User: The target is a bacterial 4Fe4S-binding SPASM domain-containing protein, and the binder is a 63-residue minibinder.

Target sequence: MPIGRSYTIELIPTPEQRLFMWEKNRKIVRERKIFIADFWNDGTVSDGCISAGRTGGYFYINWNGDCAPCVFAPYAVHNINEVYKNGGNLNTVLNSEFFKAIRKWQDEYAYKQPKEKKGNLIRTCAIRDHYGMYHEVLKCHKPHPIDKDARDALNDEEYRKKLTAYGERIEELTKGIWEKEYLQGK

Starting binder, the first template: SRFPDAEILDETENSIVYRQGDTVYGIAQVEFDGSPIVVVSSGPEENAEAVIENFRRIVERPQ

Predicted complex (target, then binder):
Amino acid sequence: MPIGRSYTIELIPTPEQRLFMWEKNRKIVRERKIFIADFWNDGTVSDGCISAGRTGGYFYINWNGDCAPCVFAPYAVHNINEVYKNGGNLNTVLNSEFFKAIRKWQDEYAYKQPKEKKGNLIRTCAIRDHYGMYHEVLKCHKPHPIDKDARDALNDEEYRKKLTAYGERIEELTKGIWEKEYLQGK
Amino acid sequence: SRFPDAEILDETENSIVYRQGDTVYGIAQVEFDGSPIVVVSSGPEENAEAVIENFRRIVERPQ
């Protein structure tokens, strides 16, 4: 995936392409009664981002043992080999301040909000759609970048500006739809 | 089948590691404090043994 593994924004759909695909996907589901699971493009299939070891969700372990919140967020504070060597278990990873910060954001964005105050779930991916917030979490907790591309992305100011703007554009294009069809309509 | 062109490299009751093309993938389900959590992994094919070892260790809870 381009985010976090290859940080070139040109490898992900433009916000306009995402909206087009979202509308097509929703039309297919409604008209053809076919369920299409597209968590990356439509978080309304779930109640929000499921990364960072959220209950009922998942997290990522790189082949070398580095434990990241998401396949798209290759940043780790724990390596499973060191965790087991020191007498810990996956609970050590799940209770890191880094993972907890991401789950706290998830709670405040949607999971622990009444329906009328839930964040826009069309833009539910924390790192892709809310990189301004995610970058601050990375700066605060200073996880190790798992590879060179992750390190380069973290230190690239132009990437941060562009990806933050990408998420803001998705909000702009979809806010009316979210408010009308999900918050008011049911 | 769920993995039509995949080669299964390792499988337990709660995990599977498979290769598709040049990439190895792992999926495991584990339980923490009575709640299910999924762990996923990926890597280049040459690191398949590391992925298998990580998942075997994860699903075999330490006593």
């Amino acid at each position: 995936m381009p985010i976090g593994r290859s940080y070139t924004i040109e490898l992900i759909p433009t916000p306009e392409q995402r909206l087009f695909m979202w509308e097509k996907n929703r039309k297919i589901v409604r008209e053809r009664k076919i369920f299409i699971a597209d968590f990356w493009n439509d978080g309304t299939v779930s109640d929000g981002c499921i990364s960072a070891g959220r209950t009922g969700g998942y997290f990522y372990i790189n082949w070398n043992g580095d434990c990241a919140p998401c396949v798209f967020a290759p940043y780790a504070v724990h390596n499973i080999n060191e965790v087991y060597k020191n007498g810990g278990n996956l609970n050590t990873v799940l209770n890191s301040e880094f993972f907890k910060a991401i789950r706290k954001w998830q709670d405040e964005y949607a999971y622990k909000q009444p329906k009328e105050k839930k964040g826009n779930l069309i833009r539910t991916c924390a790192i892709r759609d809310h990189y301004g917030m995610y970058h601050e979490v990375l700066k605060c907790h200073k996880p190790h970048p798992i590879d060179k591309d992750a390190r380069d992305a973290l230190n690239d100011e132009e990437y941060r500006k562009k990806l933050t703007a990408y998420g803001e554009r998705i909000e702009e294009l979809t806010k009316g739809i979210w408010e009308k069809e999900y918050l008011q309509g049911k | 089948s769920r993995f039509p062109d995949a080669e299964i490299l390792d499988e337990t009751e709660n995990s599977i590691v498979y290769r598709q093309g040049d990439t190895v993938y792992g999926i495991a389900q584990v339980e923490f404090d009575g709640s299910p959590i999924v762990v996923v992994s990926s890597g280049p094919e040459e690191n398949a043994e590391a992925v298998i070892e990580n998942f075997r260790r994860i699903v075999e809870r330490p006593q």

Structures and outcomes alike are a model's computed view of the interface, not laboratory measurements. The first mutant is V51S, in the binder's helix. What does Val51 do, and what happens with serine?

Model: Val51 lies against the target's Trp63. The mutant is predicted to bind more weakly than the template, so valine stays. Ser51 keeps only a marginal contact with Trp63, and the binder's Ile58 loses the target's Leu90. A likely reason is that serine is smaller and more polar, offering little to a large aromatic ring.

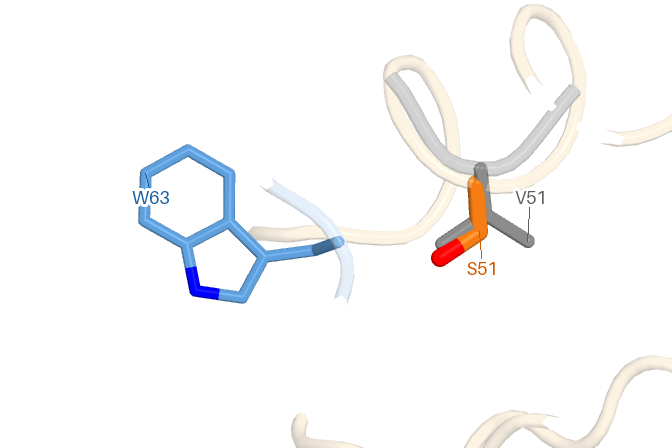
V51S beside the target's Trp63, with the old side chain in gray, the new one in orange and the target in blue. The close-ups each come from a single predicted structure, whose polar contacts are dashed; the discussion ignores those that don't recur across predictions.

User: Now the fourth strand of the binder: I37K. What is Ile37 touching, and can a charged residue replace it?

Model: Ile37 contacts the target's Gly53 and Phe59. The mutation is predicted to leave binding about unchanged, and the template is kept. Lys37 still reaches Gly53 and trades Phe59 for Leu94. Nearby, Pro36 loses its backbone hydrogen bond with Gly56, while the backbone of Arg61 gains one to Tyr84. Lysine's long hydrocarbon portion probably preserves enough nonpolar contact.

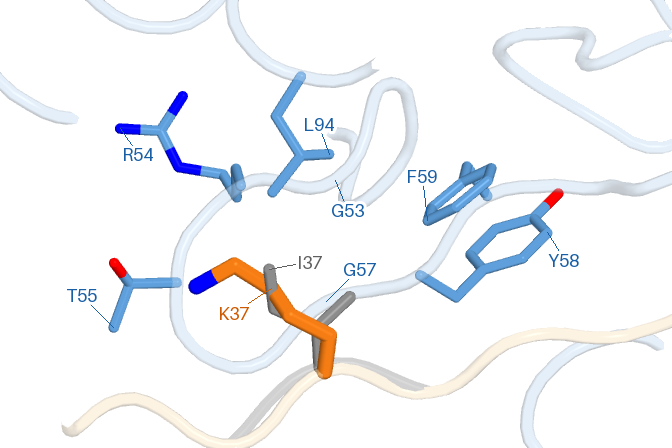
I37K near the target's Gly53, Phe59 and Leu94.

User: What about S41M, further along the same strand?

Model: Ser41's side chain hydrogen-bonds to the backbone of the target's Ile61. Methionine is predicted to impair binding severely, and the template keeps its serine. Met41 rests against Ile61 but the hydrogen bond is gone, and Val30 of the binder also loses Leu90. The nonpolar methionine side chain probably cannot make up for the lost polar interaction.

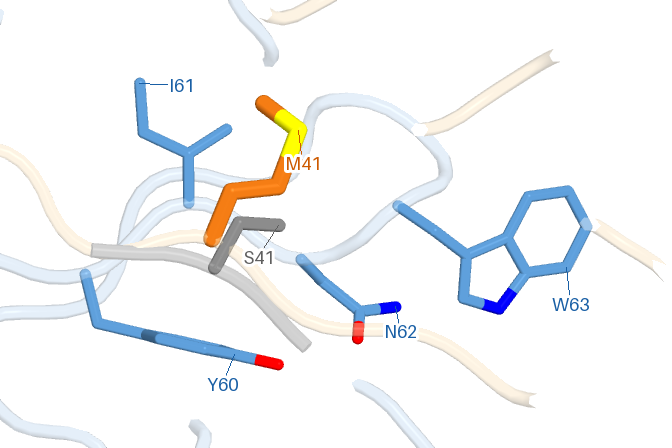
S41M alongside the target's Tyr60, Ile61, Asn62 and Trp63.

User: Back to position 37, with I37L this time. The template still has Ile37 against Gly53 and Phe59. Does moving the branch matter?

Model: Apparently not: this mutant is predicted to bind about as well as the template, which stays in place. Leu37 touches the same two target residues, although Val30 loses its contact with Leu90. Leucine and isoleucine match in size and polarity, which probably explains the tie.

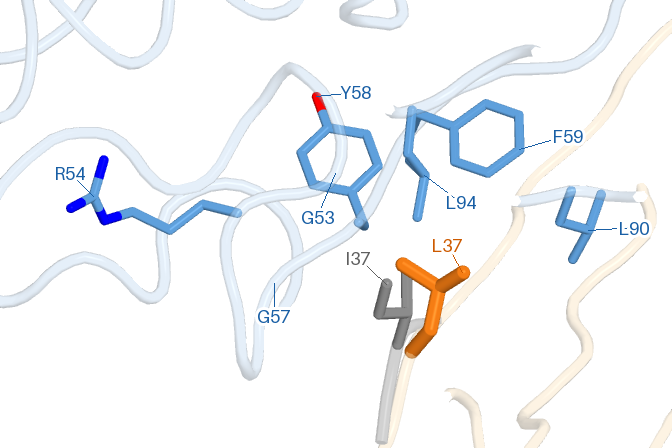
I37L near the target's Gly53, Phe59, Leu90 and Leu94.

User: And I37F, which puts an aromatic ring in that same place by Gly53 and Phe59?

Model: Here the mutant is predicted to bind far more weakly, so Ile37 remains. Phe37 keeps Phe59 and adds Leu90 and Leu94, but it gives up Gly53, and Val30 again loses Leu90. More nonpolar contact does not help here; the ring may simply be too bulky, since leucine and lysine both hold on to Gly53.

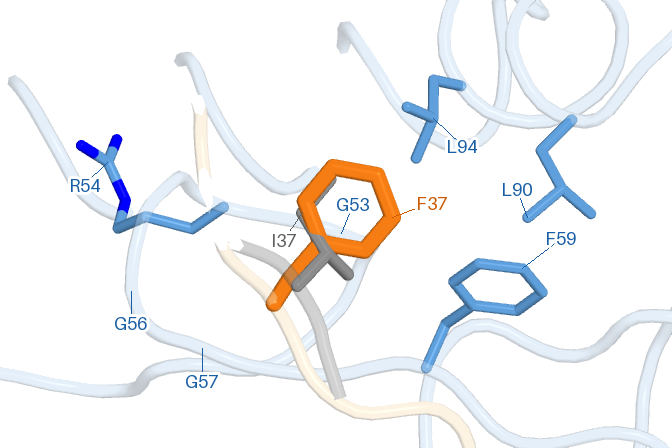
I37F among the target's Gly53, Phe59, Leu90 and Leu94.

User: Next to Ser41 is Ser42, also in strand four. What does S42T do?

Model: Ser42 hydrogen-bonds to the target's Tyr60 through both its backbone and its side chain. The mutation is predicted to make no real difference, and the template is unchanged. Thr42 keeps the side-chain bond, adds packing against Tyr60, and exchanges the backbone bond to Tyr60 for one with Trp63. Threonine retains serine's hydroxyl, a plausible reason it is tolerated.

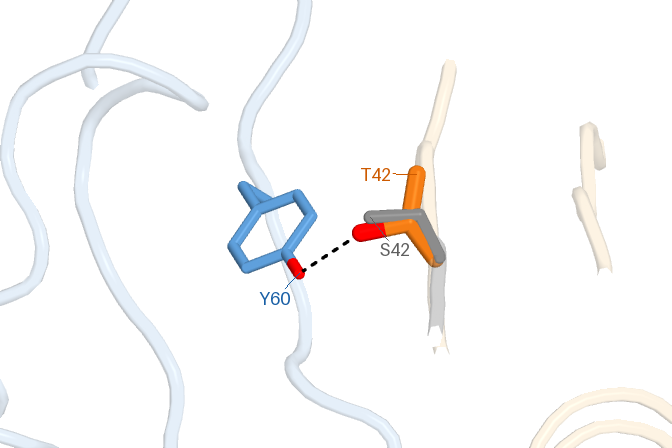
S42T facing the target's Tyr60.

User: Consider the loop before the helix. Asn47 sits there; what if it becomes isoleucine, N47I?

Model: Asn47 leans on the target's Trp63. N47I is predicted to impair binding badly, so asparagine is retained. Ile47 still touches Trp63, but Val51 no longer does. The backbones of Arg61 and Pro62 even gain hydrogen bonds, to Tyr84 and with Leu90. The loss at Val51 may contribute, but the contacts do not explain so large a drop.

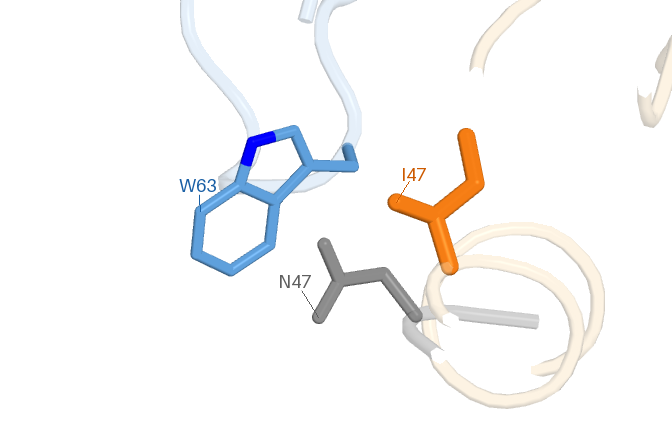
N47I against the target's Trp63.

User: Strand three has Val30. Suppose it turns polar, as V30N?

Model: Val30 packs against the target's Leu90. With asparagine, binding is predicted to be much weaker, and the template holds. Asn30 makes no lasting contact with the target. Elsewhere, Ile37 loses Gly53, Ser42 loses its backbone bond to Tyr60, and Asn54 loses its bond to the backbone of Trp63. A polar amide is probably a poor partner for leucine.

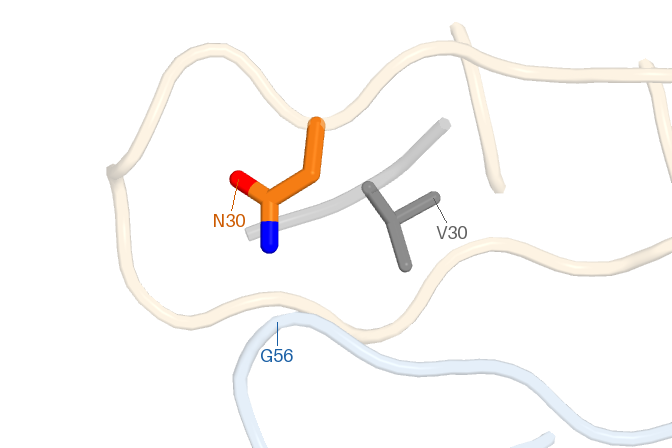
V30N, with the old binder laid onto the new pose and the target's Gly56 drawn.

User: Position 41 again, now acidic: S41D. Could aspartate replace serine's bond to the backbone of Ile61?

Model: It does not, and the mutant is predicted to bind far more weakly; Ser41 stays. Asp41 contacts Ile61 and Asn62 and hydrogen-bonds to Tyr60 and to the backbone of Trp63, yet the bond to Ile61's backbone is missing. These added contacts do not account for the result. The negative charge may be unwelcome here.

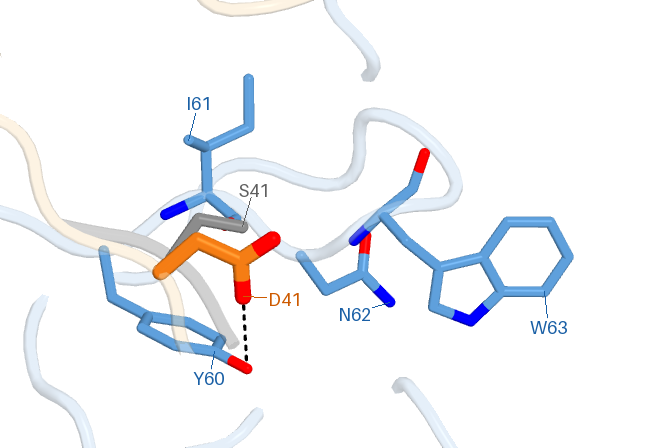
S41D among the target's Tyr60, Ile61, Asn62 and Trp63.

User: In the helix, Asn54 could become nonpolar through N54I. What is at stake?

Model: Asn54's side chain hydrogen-bonds to the backbone of the target's Trp63. The mutation is predicted to leave binding about the same, and the template does not change. Ile54 packs against Trp63 instead, while Ile37 loses Gly53. Nonpolar contact with the aromatic ring may offset the lost hydrogen bond.

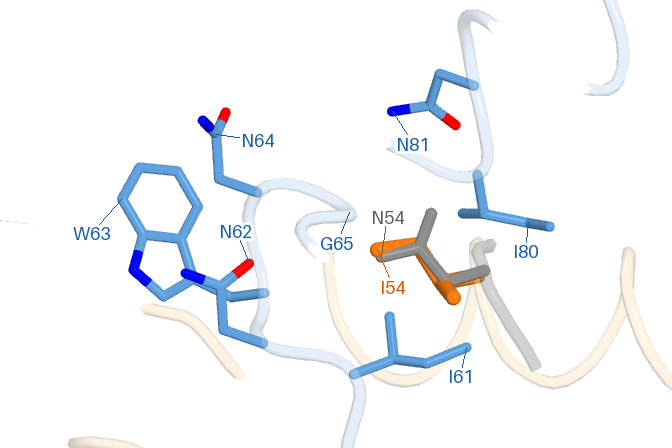
N54I near the target's Trp63, Ile61 and Ile80.

User: What about the very last residue, Gln63, in the mutant Q63N?

Model: Gln63 has no lasting contact with the target. Q63N is predicted to improve binding, so it is carried forward and the template now has Asn63. The new residue only grazes Asn89 and Asn91. Around it, Ile58 reaches Ile80, Arg61's backbone bonds to Tyr84, and Pro62 pairs its backbone with Leu90. The shorter side chain may help the tail settle, though similar tail bonds appear in N47I without rescuing it.

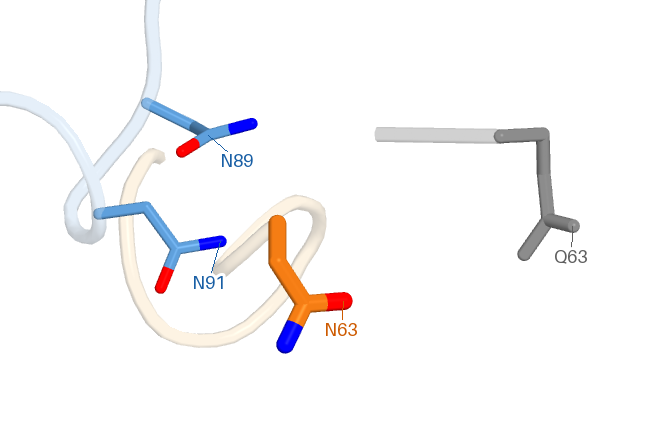
Q63N near the target's Asn89 and Asn91, with the old binder laid onto the new pose.

User: On that template, take Ser35 at the start of strand four. What does S35E change?

Model: Ser35 makes only a slight contact with the target's Thr55. The mutant is predicted to bind about as well as the template, so serine is kept. Glu35 packs more fully against Thr55, probably because it is longer, but that extra contact brings no predicted gain.

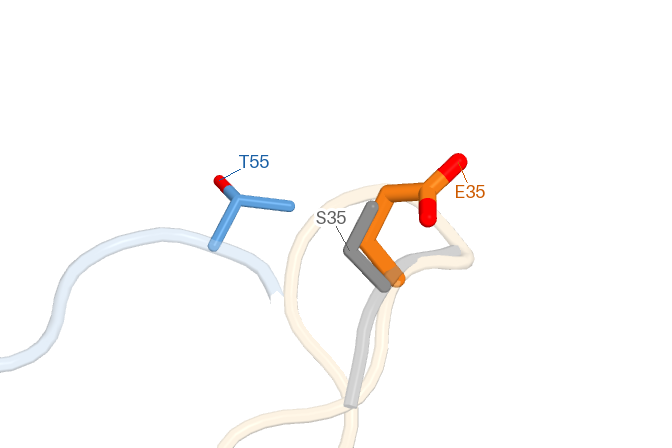
S35E beside the target's Thr55.

User: N54I was tried before Asn63 was in place. Does it behave the same on the new template, where Asn54 still bonds to the backbone of Trp63?

Model: No, this time it is predicted to impair binding, and Asn54 stays. Ile54 now rests against Ile61 and Ile80 rather than Trp63. The backbone of Asn63 gains a bond to Asn89, but Ser42 loses its backbone bond with Trp63, Ile58 loses Ile80, and Pro62 loses its backbone bond with Leu90. The mutation probably costs more here because it undoes contacts the newer template has.

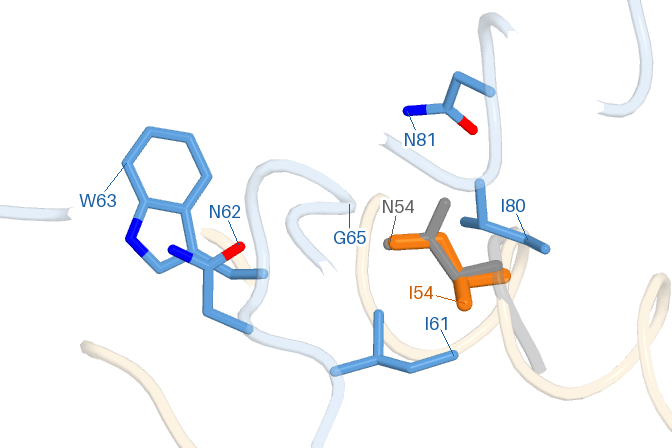
N54I on the Asn63 template, near the target's Ile61, Trp63 and Ile80.

User: Tyr18 is in strand two. What if it loses its hydroxyl, as Y18F?

Model: Tyr18 has no lasting contact with the target. The mutation is predicted to have no clear effect, and the template is kept. Phe18 makes no lasting contact either, which fits the flat result.

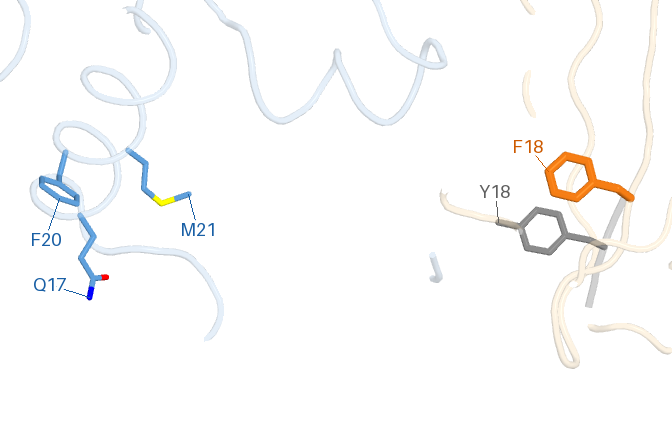
Y18F, with the target's Gln17, Phe20 and Met21 drawn.

User: Try something much larger at position 42: S42W. What would tryptophan displace?

Model: In this template, Ser42 bonds to Tyr60 through its side chain and backbone, and its backbone also pairs with Trp63. The mutant is predicted to bind more weakly, so Ser42 remains. Trp42 packs against Tyr60 and Val71 and keeps the backbone bond to Tyr60, but the side-chain bond and the pairing with Trp63 disappear. Its bulk is the likely problem, as the smaller threonine is tolerated.

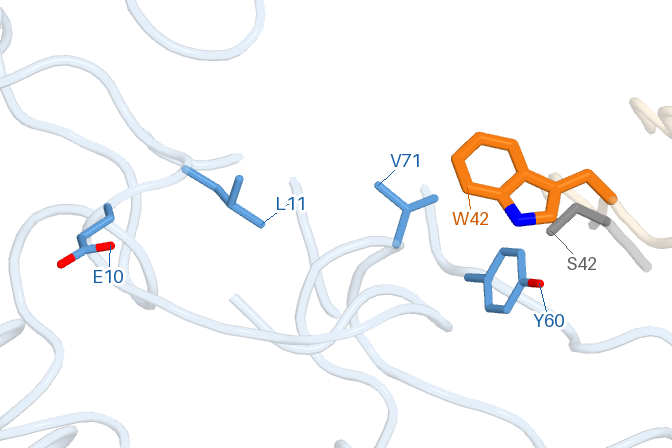
S42W near the target's Tyr60 and Val71.

User: And Phe32, in strand three: what if F32I removes the ring?

Model: Phe32 packs against the target's Leu90, Asn91 and Leu94. F32I is predicted to bind more tightly than the template, and it is carried forward. Ile32 keeps both leucines but drops Asn91. Ser35's side chain gains a hydrogen bond to Thr55, while Val30 loses Leu90. A compact nonpolar residue may suit the two leucines better than an aromatic ring.

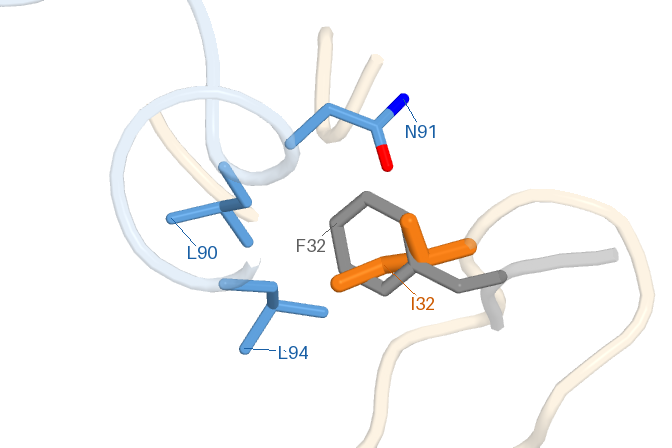
F32I against the target's Leu90, Asn91 and Leu94.

User: Which design comes out best overall?

Model: The best is the starting design with F32I/Q63N. It is predicted to bind more tightly than the start, with a confidently modelled interface, though whether it binds in reality is unknown.

Best design: SRFPDAEILDETENSIVYRQGDTVYGIAQVEIDGSPIVVVSSGPEENAEAVIENFRRIVERPN

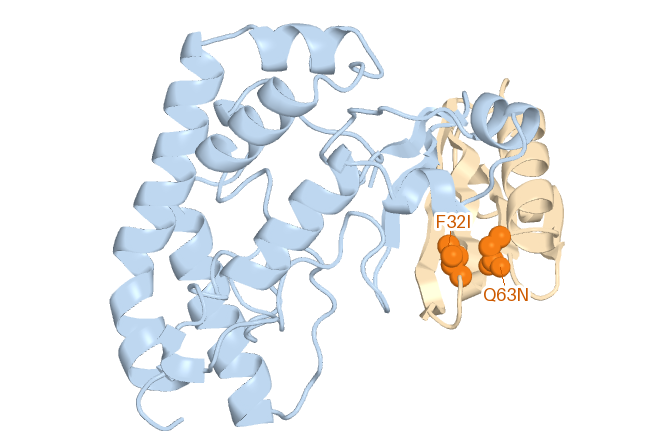
The whole complex, target in pale blue and binder in pale orange, with the side chains changed from the start, Ile32 and Asn63, as orange spheres.

User: So what does this target want from a binder?

Model: The predictions favor a fourth strand that pairs its backbone with target residues 56 to 61, mainly through Pro36, Val38 and Val40. Within it, position 41 favors serine, whose side chain reaches the backbone of Ile61; methionine and aspartate both look very costly. Position 42 favors a small hydroxyl residue, serine or threonine, over tryptophan. Position 37 accepts isoleucine, leucine or lysine near Gly53, but not phenylalanine.

Against Leu90 and Leu94, the predictions favor compact nonpolar side chains: isoleucine over phenylalanine at 32, and valine over asparagine at 30. Val30's own contact with Leu90 is not essential, because it is also absent from the best design.

Around Trp63, they favor valine over serine at 51 and asparagine over isoleucine at 47. Asparagine at 54 is the safer choice, since isoleucine is neutral on one template and harmful on the other. At the tail, asparagine is favored over glutamine at 63, for reasons the contacts only partly show. Arg57 and Ile58 also touch the target, but no mutation tests them. Above all, avoid judging a mutation by added contact alone: I37F and S41D both gain contacts and are still predicted to bind far more weakly.